How does a protein hold on to a surface where a strand bearing phenylalanines lies beside a helix and a loop rich in glutamate? Aromatic rings favor burial, while charged groups resist giving up their water. This is the problem posed by a site on the malonate decarboxylase acyl carrier protein from Acinetobacter.

The target sequence is: MEILKFEFAAGSRPTKKALVGCVGSGDLEILMQPSQTEKMSIHVVTSVDGSSKRWENLFERMFSEQELPAVHIDIHDFGATPGVVRLRLEQAFEEVNGG

The starting binder, a 123-residue nanobody, is: QLQLVESGGGLVQPGGSLRLSCEASGFTISTNNMGWYRQAPGKQRELVAFINKRGNPLYADSVKGRFTISRDNAKNTVYLQMNSLRPEDTAIYYCAKTSAVPRVDGGGPDAYWGKGTPVTVSS

Folding the sequences together gives this model.
């Protein structure tokens, strides 16, 4: 089990929170909440050791080229693929914006 | 051969200012993400400020509004302007070529670090 922490510059704060995904093999659970700071912060707890580069590459692809909401994201990962992670994150972003 | 050389540290009174410089050689700062980290004795190294390849900065909450990261691409140098210094800012300050995304905990195995420059804030 590893813990990874990331921060990104962010803009507007949404007003809603979202809880998506499920506790199961090959999936993950995401809690996304409005943040008090002008940052998007991500806290990952993963059951897959040695996966930090995979998370870094995914977040670079998703977040380096756009304006981001001011949220705190808690991720509990149970071996999800990058495609599943992206899907769950996109679902959470839609829900916090009213969806 | 990659090299990062920090300078500008020293002893300063509370409320004072310092400007740290980090001159890079062996790579171009304008195509890389750069950061300043600090480590006080007995503490974990922590992110202070980060500037991505596009020039967008990120700051730790404890320094926001007091510290400014900048770069001069022509001189291949990254700066940290530190204003309104407090005793809790006392630490060794490290310049880093960091990974593609900001890591709060020092950027993982791809980070490359300078030797550090000490800053002491004391009356």
């Amino acid at each position: 089990m590893e813990i990874l922490k990331f921060e990104f510059a962010a803009g507007s704060r949404p007003t809603k929170k979202a809880l998506v995904g499920c506790v199961g093999s090959g999936d993950l659970e995401i809690l996304m909440q409005p943040s008090q700071t002008e940052k998007m912060s991500i806290h990952v707890v993963t059951s897959v050791d040695g996966s930090s580069k995979r998370w870094e590459n995914l977040f670079e692809r998703m977040f380096s080229e756009q304006e981001l909401p001011a949220v705190h994201i808690d991720i509990h990962d149970f071996g999800a693929t990058p495609g599943v992670v992206r899907l769950r994150l996109e679902q959470a972003f839609e829900e916090v914006n009213g969806g | 051969q990659l090299q990062l050389v920090e300078s500008g540290g020293g002893l300063v009174q509370p409320g004072g200012s310092l400007r740290l410089s980090c001159e890079a050689s062996g790579f171009t700062i304008s195509t890389n993400n750069m950061g300043w980290y600090r480590q006080a004795p007995g503490k974990q190294r922590e992110l202070v400020a980060f500037i991505n390849k596009r020039g967008n900065p990120l700051y730790a909450d404890s320094v926001k509004g007091r510290f400014t990261i900048s770069r001069d691409n022509a001189k291949n140098t990254v700066y940290l302007q530190m204003n309104s210094l407090r005793p809790e800012d006392t630490a060794i300050y490290y310049c880093a070529k960091t990974s593609a995304v900001p890591r709060v905990d020092g950027g993982g195995p791809d980070a490359y670090w300078g030797k550090g420059t000490p800053v002491t804030v004391s009356s």

Numbering is sequential along each chain and follows no antibody scheme. Every structure here, and every gain, loss or lack of change, is estimated by computation rather than measured. Each step alters the running best, initially the starting design, in its binding loops CDR1, CDR2 or CDR3.

What follows from R54K and P57G in CDR2, with R103A in CDR3? The starting design has no reliable placement on the target, so the old residues have no assignable contacts. The variant underperforms in silico and is also unplaced. It loses a positive charge and gains flexibility, but no contacts explain the result.

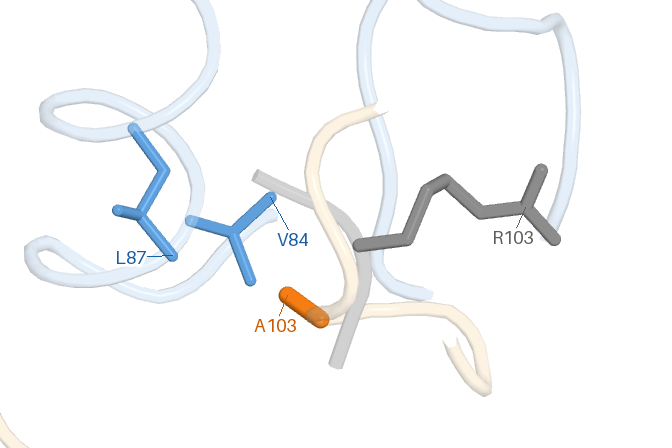
R103A is overlaid near target V84 and L87, with the old side chain gray, the new one orange and target residues blue. Dashes in these pictures mark polar contacts in a single prediction; the text goes by what most predictions agree on, which may be fewer bonds.

How does the start respond to P57A and Y59R in CDR2, with R103Y and D110E in CDR3? This step underperforms. Arginine and tyrosine in effect trade loops, and no definite binding mode emerges to suggest a cause.

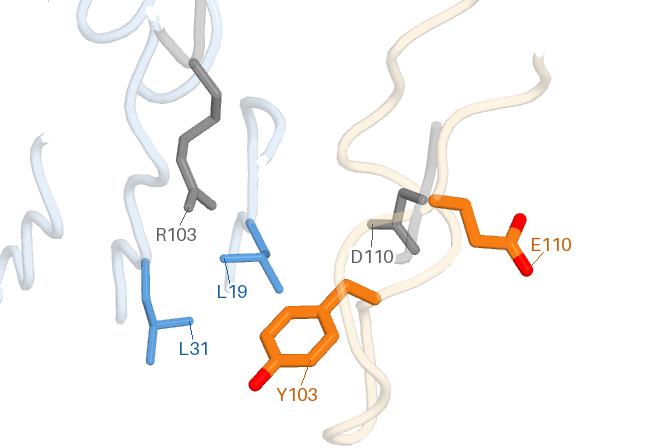
R103Y and D110E are overlaid near target L19 and L31.

What if CDR3 gains two rings and an acid through A100Y, V101W and R103D, alongside Y59Q? The result underperforms the start. Aromatic side chains can bury much surface, yet these bring no dependable docking.

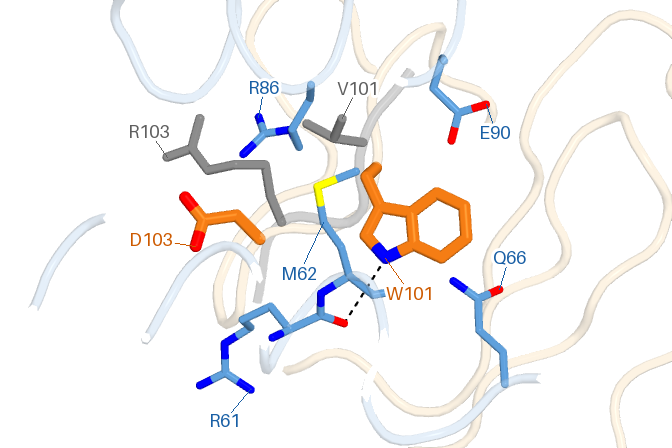
V101W and R103D are overlaid near target R61, M62, Q66, R86 and E90.

What comes of P57Y and L58Q in CDR2, with S99K in CDR3? The combination underperforms, leaving the start as the running best. With the complex still uncertain, the new ring, lost leucine and added charge cannot be judged separately.

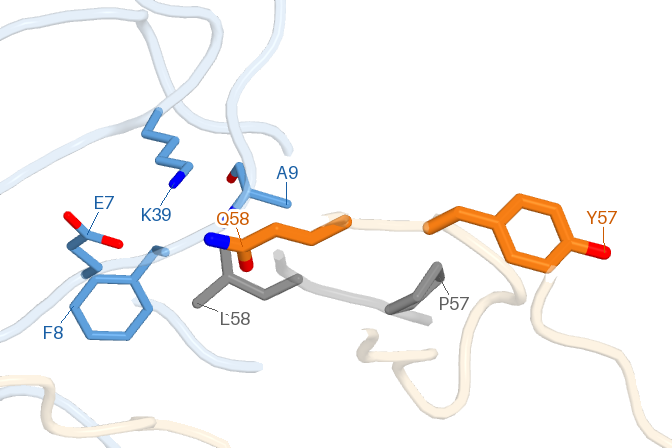
L58Q and P57Y appear with target E7, F8, A9 and K39.

How do I29F in CDR1 and A100P and D110N in CDR3 fare, again replacing residues with no known partners? They outperform the start in silico and are carried forward.

A credible complex now appears. Binder P100 rests against target E56 and E60, N110 grazes target K53, and F29 makes no lasting contact. Binder P102 and V104 form backbone hydrogen bonds with target E7 and K5, much as neighboring strands do. Proline may restrain CDR3, and removing an acid may ease the approach to a glutamate-rich helix, but no substitution is tested alone.

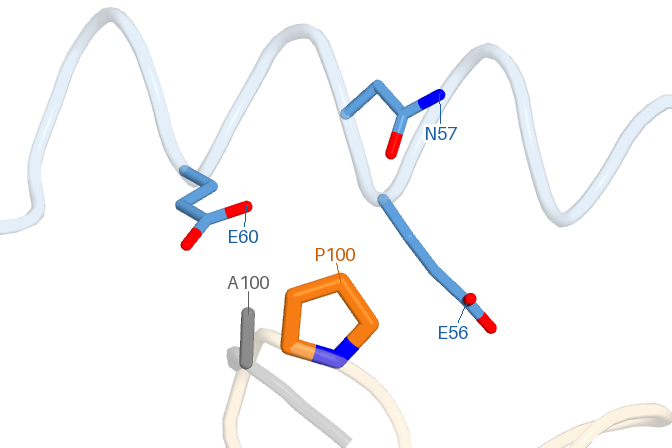
A100P appears with target E56, N57 and E60.

What happens with R54H, V101H and P102Y? Binder R54 forms a salt bridge with target E65, V101 nestles among target F6, F8, E56, F59 and E60, and P102 lies along target E7 and F8. The variant underperforms the running best by a wide margin and loses its defined placement. Mostly neutral histidine is probably a poor replacement in the salt bridge, and may be too polar among the phenylalanines.

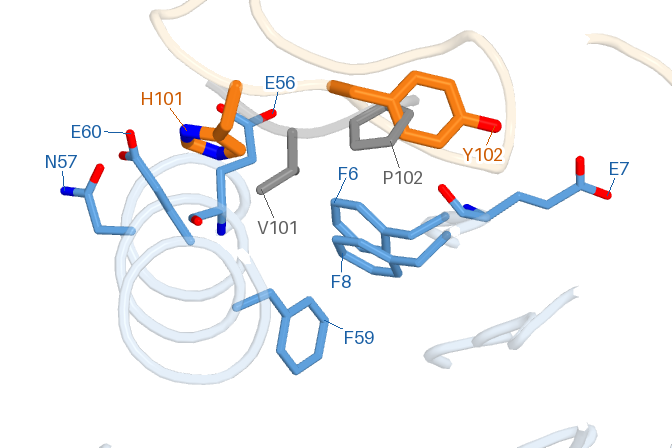
V101H and P102Y are overlaid near target F6, E7, F8, E56 and F59.

Binder R54 pairs with target E65, P100 meets the helix, and R103 lies against target F6 while bridging to E56. What do R54N, P100T and R103Q do? They underperform heavily, leaving no trustworthy complex. Neutral amides can form hydrogen bonds but cannot balance a glutamate's charge, so the loss of two salt bridges is a plausible cause.

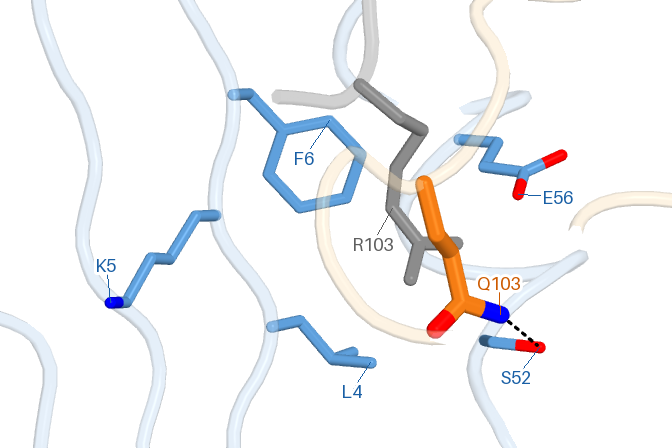
R103Q is shown with target L4, K5, F6, S52 and E56.

What about R54N, V101Y, P102V and D105N? The first three old residues meet target E65, the phenylalanine cluster and the strand, respectively, while binder D105 hydrogen-bonds to the backbone of target K5. This step underperforms, and its contacts are uncertain. The missing arginine, a tyrosine hydroxyl in oily surroundings or a weakened hydrogen bond at 105 could each contribute.

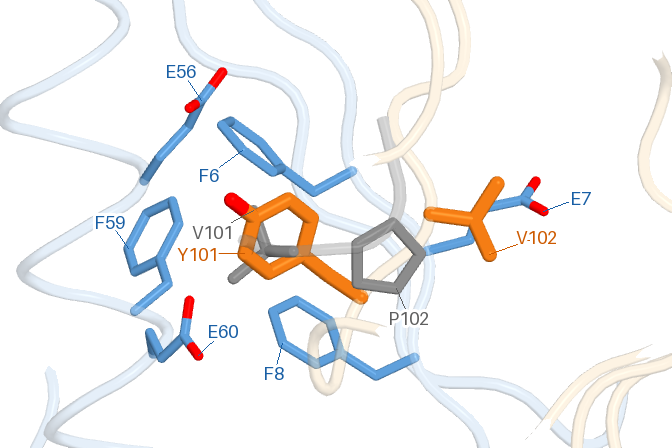
V101Y and P102V appear with target F6, E7, F8, E56, F59 and E60.

Where do V101L, P102T, D105L and P109K lead? Binder V101 occupies the cluster, P102 and D105 hold the strand, and P109 touches target S52. The design underperforms sharply and has no settled position. Leucine cannot reproduce aspartate's side-chain hydrogen bond, and removing two prolines may loosen the loop.

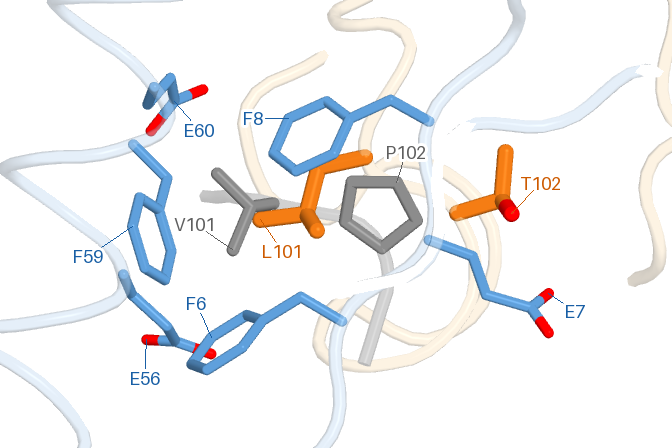
V101L and P102T are drawn with target F6, E7, F8, E56, F59 and E60.

Binder S99 leans on target E56, P102 and D105 bond to the strand, and N110 skims target K53. How do S99R, P102V, D105N and N110D compare? Together they greatly underperform, with no reliable interface to inspect. Every variant lacking D105 so far has fared poorly, which casts suspicion on that loss, although each also changes P102.

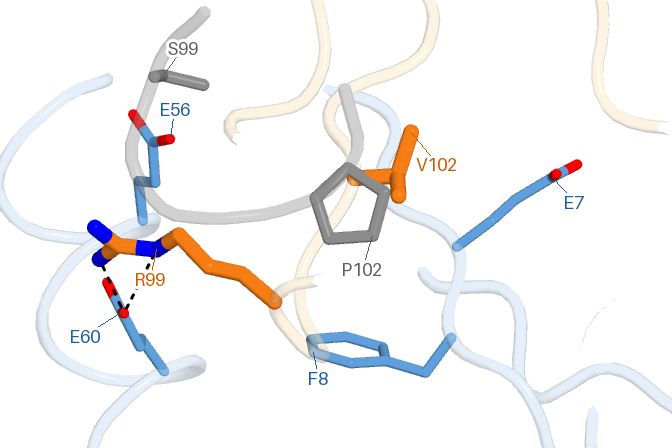
P102V and S99R appear with target E7, F8, E56 and E60.

What is the effect of three aromatic substitutions, S99Y, P102Y and V104F? Binder S99 contacts target E56, while P102 and V104 pair with the target strand. The variant underperforms by far and cannot be placed with confidence. Backbone pairing requires a close approach, which these bulky rings may obstruct.

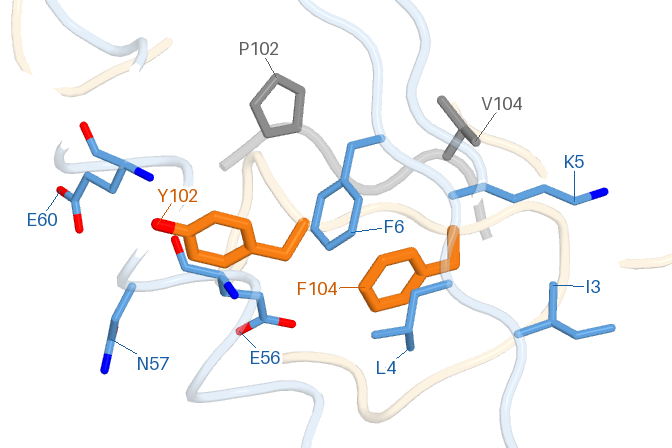
P102Y and V104F are overlaid near target I3, L4, K5, F6 and E56.

In CDR2, L58 covers target E7, F8 and A9, and the backbone of Y59 hydrogen-bonds to target K39, while CDR3's S99 meets target E56. What do L58Y, Y59W and S99K bring? They underperform severely, and the docking becomes unclear. Lysine seems compatible with the acidic helix, so crowding by the larger CDR2 residues is a reasonable, unproven explanation.

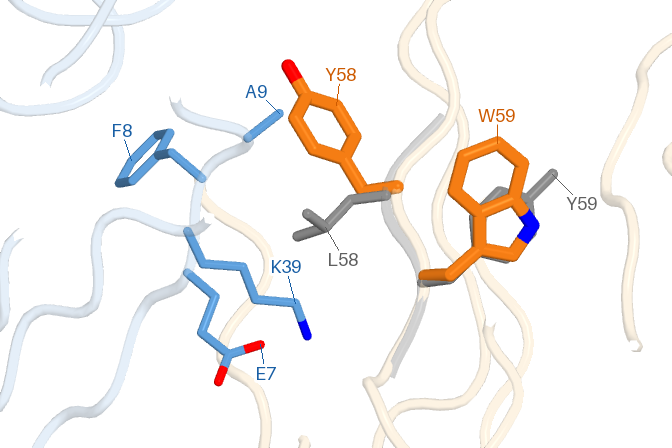
L58Y and Y59W are overlaid near target E7, F8, A9 and K39.

How does the binder take P100L, V101D, V104A and G108S? Its P100 contacts the helix, V101 the cluster and V104 the strand, while G108 just reaches target E56. This step falls far short in silico, with no defined complex. Aspartate at 101 is the likeliest problem, since it would bury a negative charge among phenylalanines and beside two glutamates.

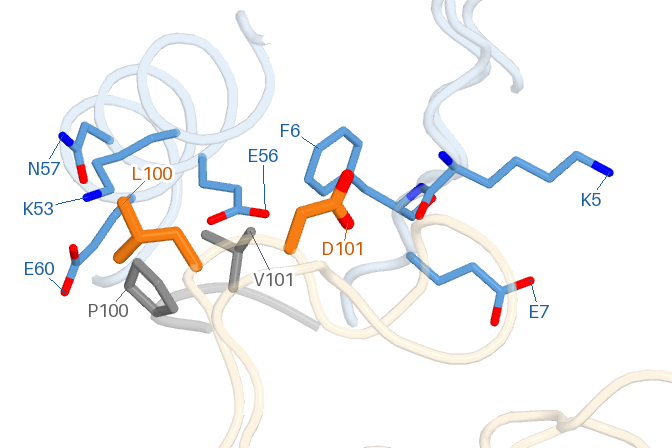
V101D and P100L are overlaid near target F6, E7, E56, N57 and E60.

What results from P100A, V101F, P102V and N110D? Binder P100 sits against target E56 and E60, V101 in the cluster, P102 along target E7 and F8, and N110 at the edge of target K53. The variant outperforms by a wide margin and becomes the running best, with 100 and 110 back to their starting residues.

Binder F101 packs against target F6, F8 and E56. A100 touches target F8 and hydrogen-bonds through its backbone to E60, V102 keeps the backbone bond to target E7, and D110 only brushes target K53. In CDR2, the binder's own K53 takes over the salt bridge to target E65 and bonds to the backbone of S64, while R54 shifts to the backbone of E65. Binder Y59 and D61 lose their polar links to target K39.

Phenylalanine plausibly suits the cluster by offering a ring without tyrosine's hydroxyl, and valine favors an extended backbone. However, P102V also occurs in two underperforming variants, so the credit belongs to the combination.

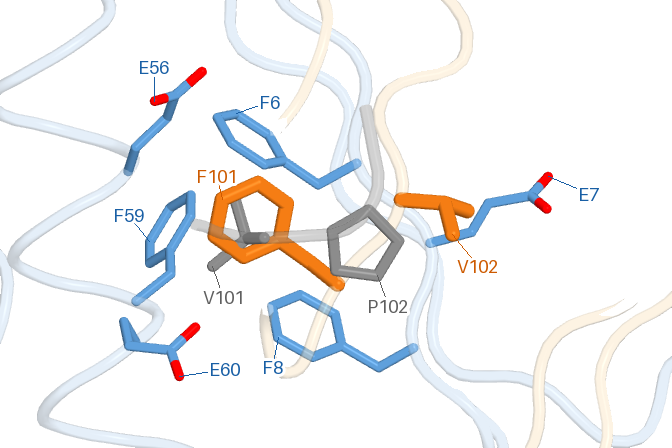
V101F and P102V are shown with target F6, E7, F8, E56, F59 and E60.

Binder R54 now lies along target E65, Q66 and E67, F101 meets the rings, and R103 still bridges to target E56. What follows from R54E, F101L and R103I? The design underperforms heavily and loses its clear placement. Glutamate at 54 probably repels the acidic loop, while the other substitutions give up aromatic packing and a salt bridge.

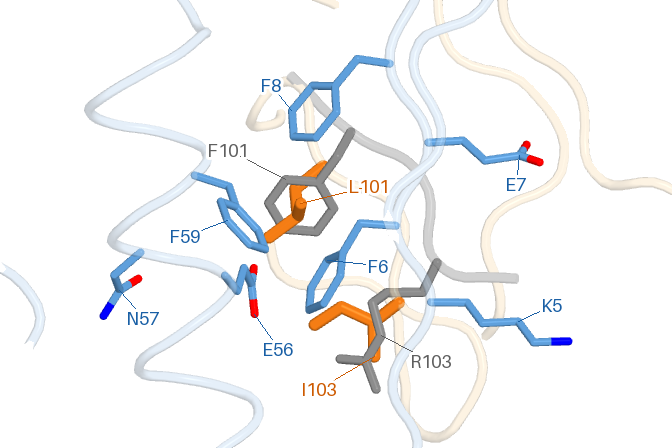
F101L and R103I appear with target K5, F6, F8, E56 and F59.

What about N52E, S99T and R103L? Binder N52 and S99 lightly touch target A9 and E60, respectively, and R103 engages target F6 and E56. This variant greatly underperforms, leaving its contacts unresolved. Leucine might mimic arginine's hydrocarbon stem but cannot supply its charge, and another acid may be unwelcome here.

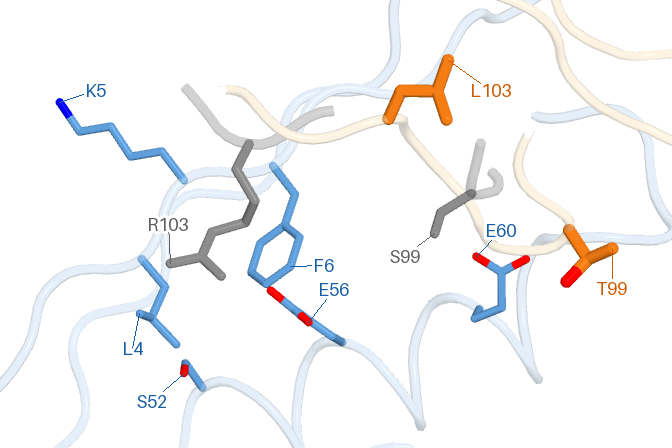
R103L and S99T are overlaid near target K5, F6, S52, E56 and E60.

How do A100F, R103Q and G108R fare? Binder A100 fits against target F8 and E60, R103 pairs with target E56, and G108 grazes that same glutamate. The step underperforms sharply, with no convincing complex. A ring may be too large at 100, and an arginine at 108 apparently fails to make up for the one removed.

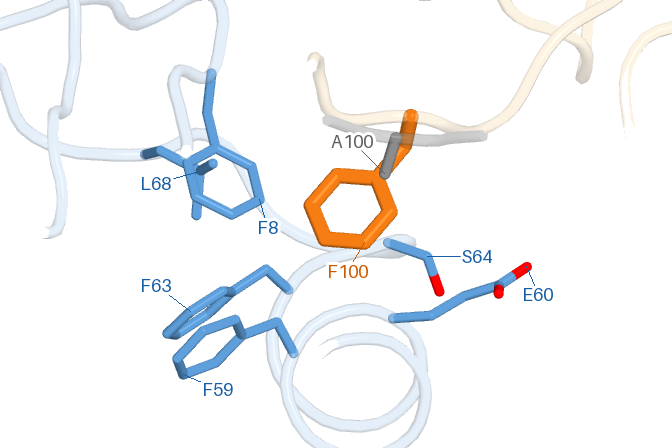
A100F is drawn with target F8, F59, E60, F63, S64 and L68.

What do S99R, G107P and G108N do? Binder S99 and G108 make only glancing contact with target E60 and E56, respectively, and G107 has no steady partner. The variant outperforms the running best in silico and replaces it.

Binder R99 forms a salt bridge with target E60 and a hydrogen bond with N57. P107 and N108 have no lasting target contact, though replacing two glycines may stiffen the loop. Binder R103 gains a hydrogen bond to the backbone of target K5, while D105 trades its backbone bond and packing there, and its contact with target L4, for a salt bridge with K5. Charge pairing at 99 probably helps, but S99R and S99K also occur in earlier underperforming variants, so any benefit appears to depend on the accompanying residues.

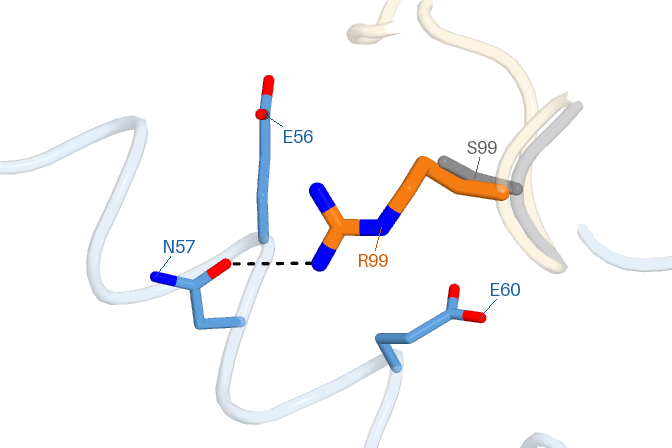
S99R appears with target E56, N57 and E60.

This design is the best overall. It carries I29F, S99R, V101F, P102V, G107P and G108N, far outperforms the start in silico, and has a confidently predicted interface.

Its sequence is: QLQLVESGGGLVQPGGSLRLSCEASGFTFSTNNMGWYRQAPGKQRELVAFINKRGNPLYADSVKGRFTISRDNAKNTVYLQMNSLRPEDTAIYYCAKTRAFVRVDGPNPDAYWGKGTPVTVSS

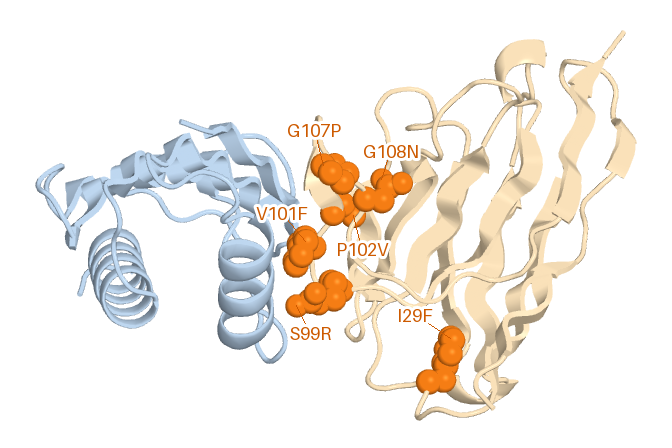
The whole final complex shows the target in pale blue, the binder in pale orange and side chains that differ from the start as orange spheres.

The predictions favor a CDR3 that pairs with the target's strand while covering the neighboring phenylalanines. That means a small residue at binder position 100, phenylalanine at 101, and strand-forming valines at 102 and 104, whose backbones bond to target E7 and K5. Binder L58 extends the packing along that strand.

Around this core, they favor matched charges. Binder R99, R103 and K53 pair with target E60, E56 and E65, respectively, and binder R54 lies along the acidic loop. Binder D105 and D110 answer target K5 and K53.

They disfavor combinations that remove R54, R103 or D105, put a polar or acidic group at 101, or add bulky rings at 58, 100, 102 or 104. Because the substitutions always come in groups, each of these single-position preferences remains an inference.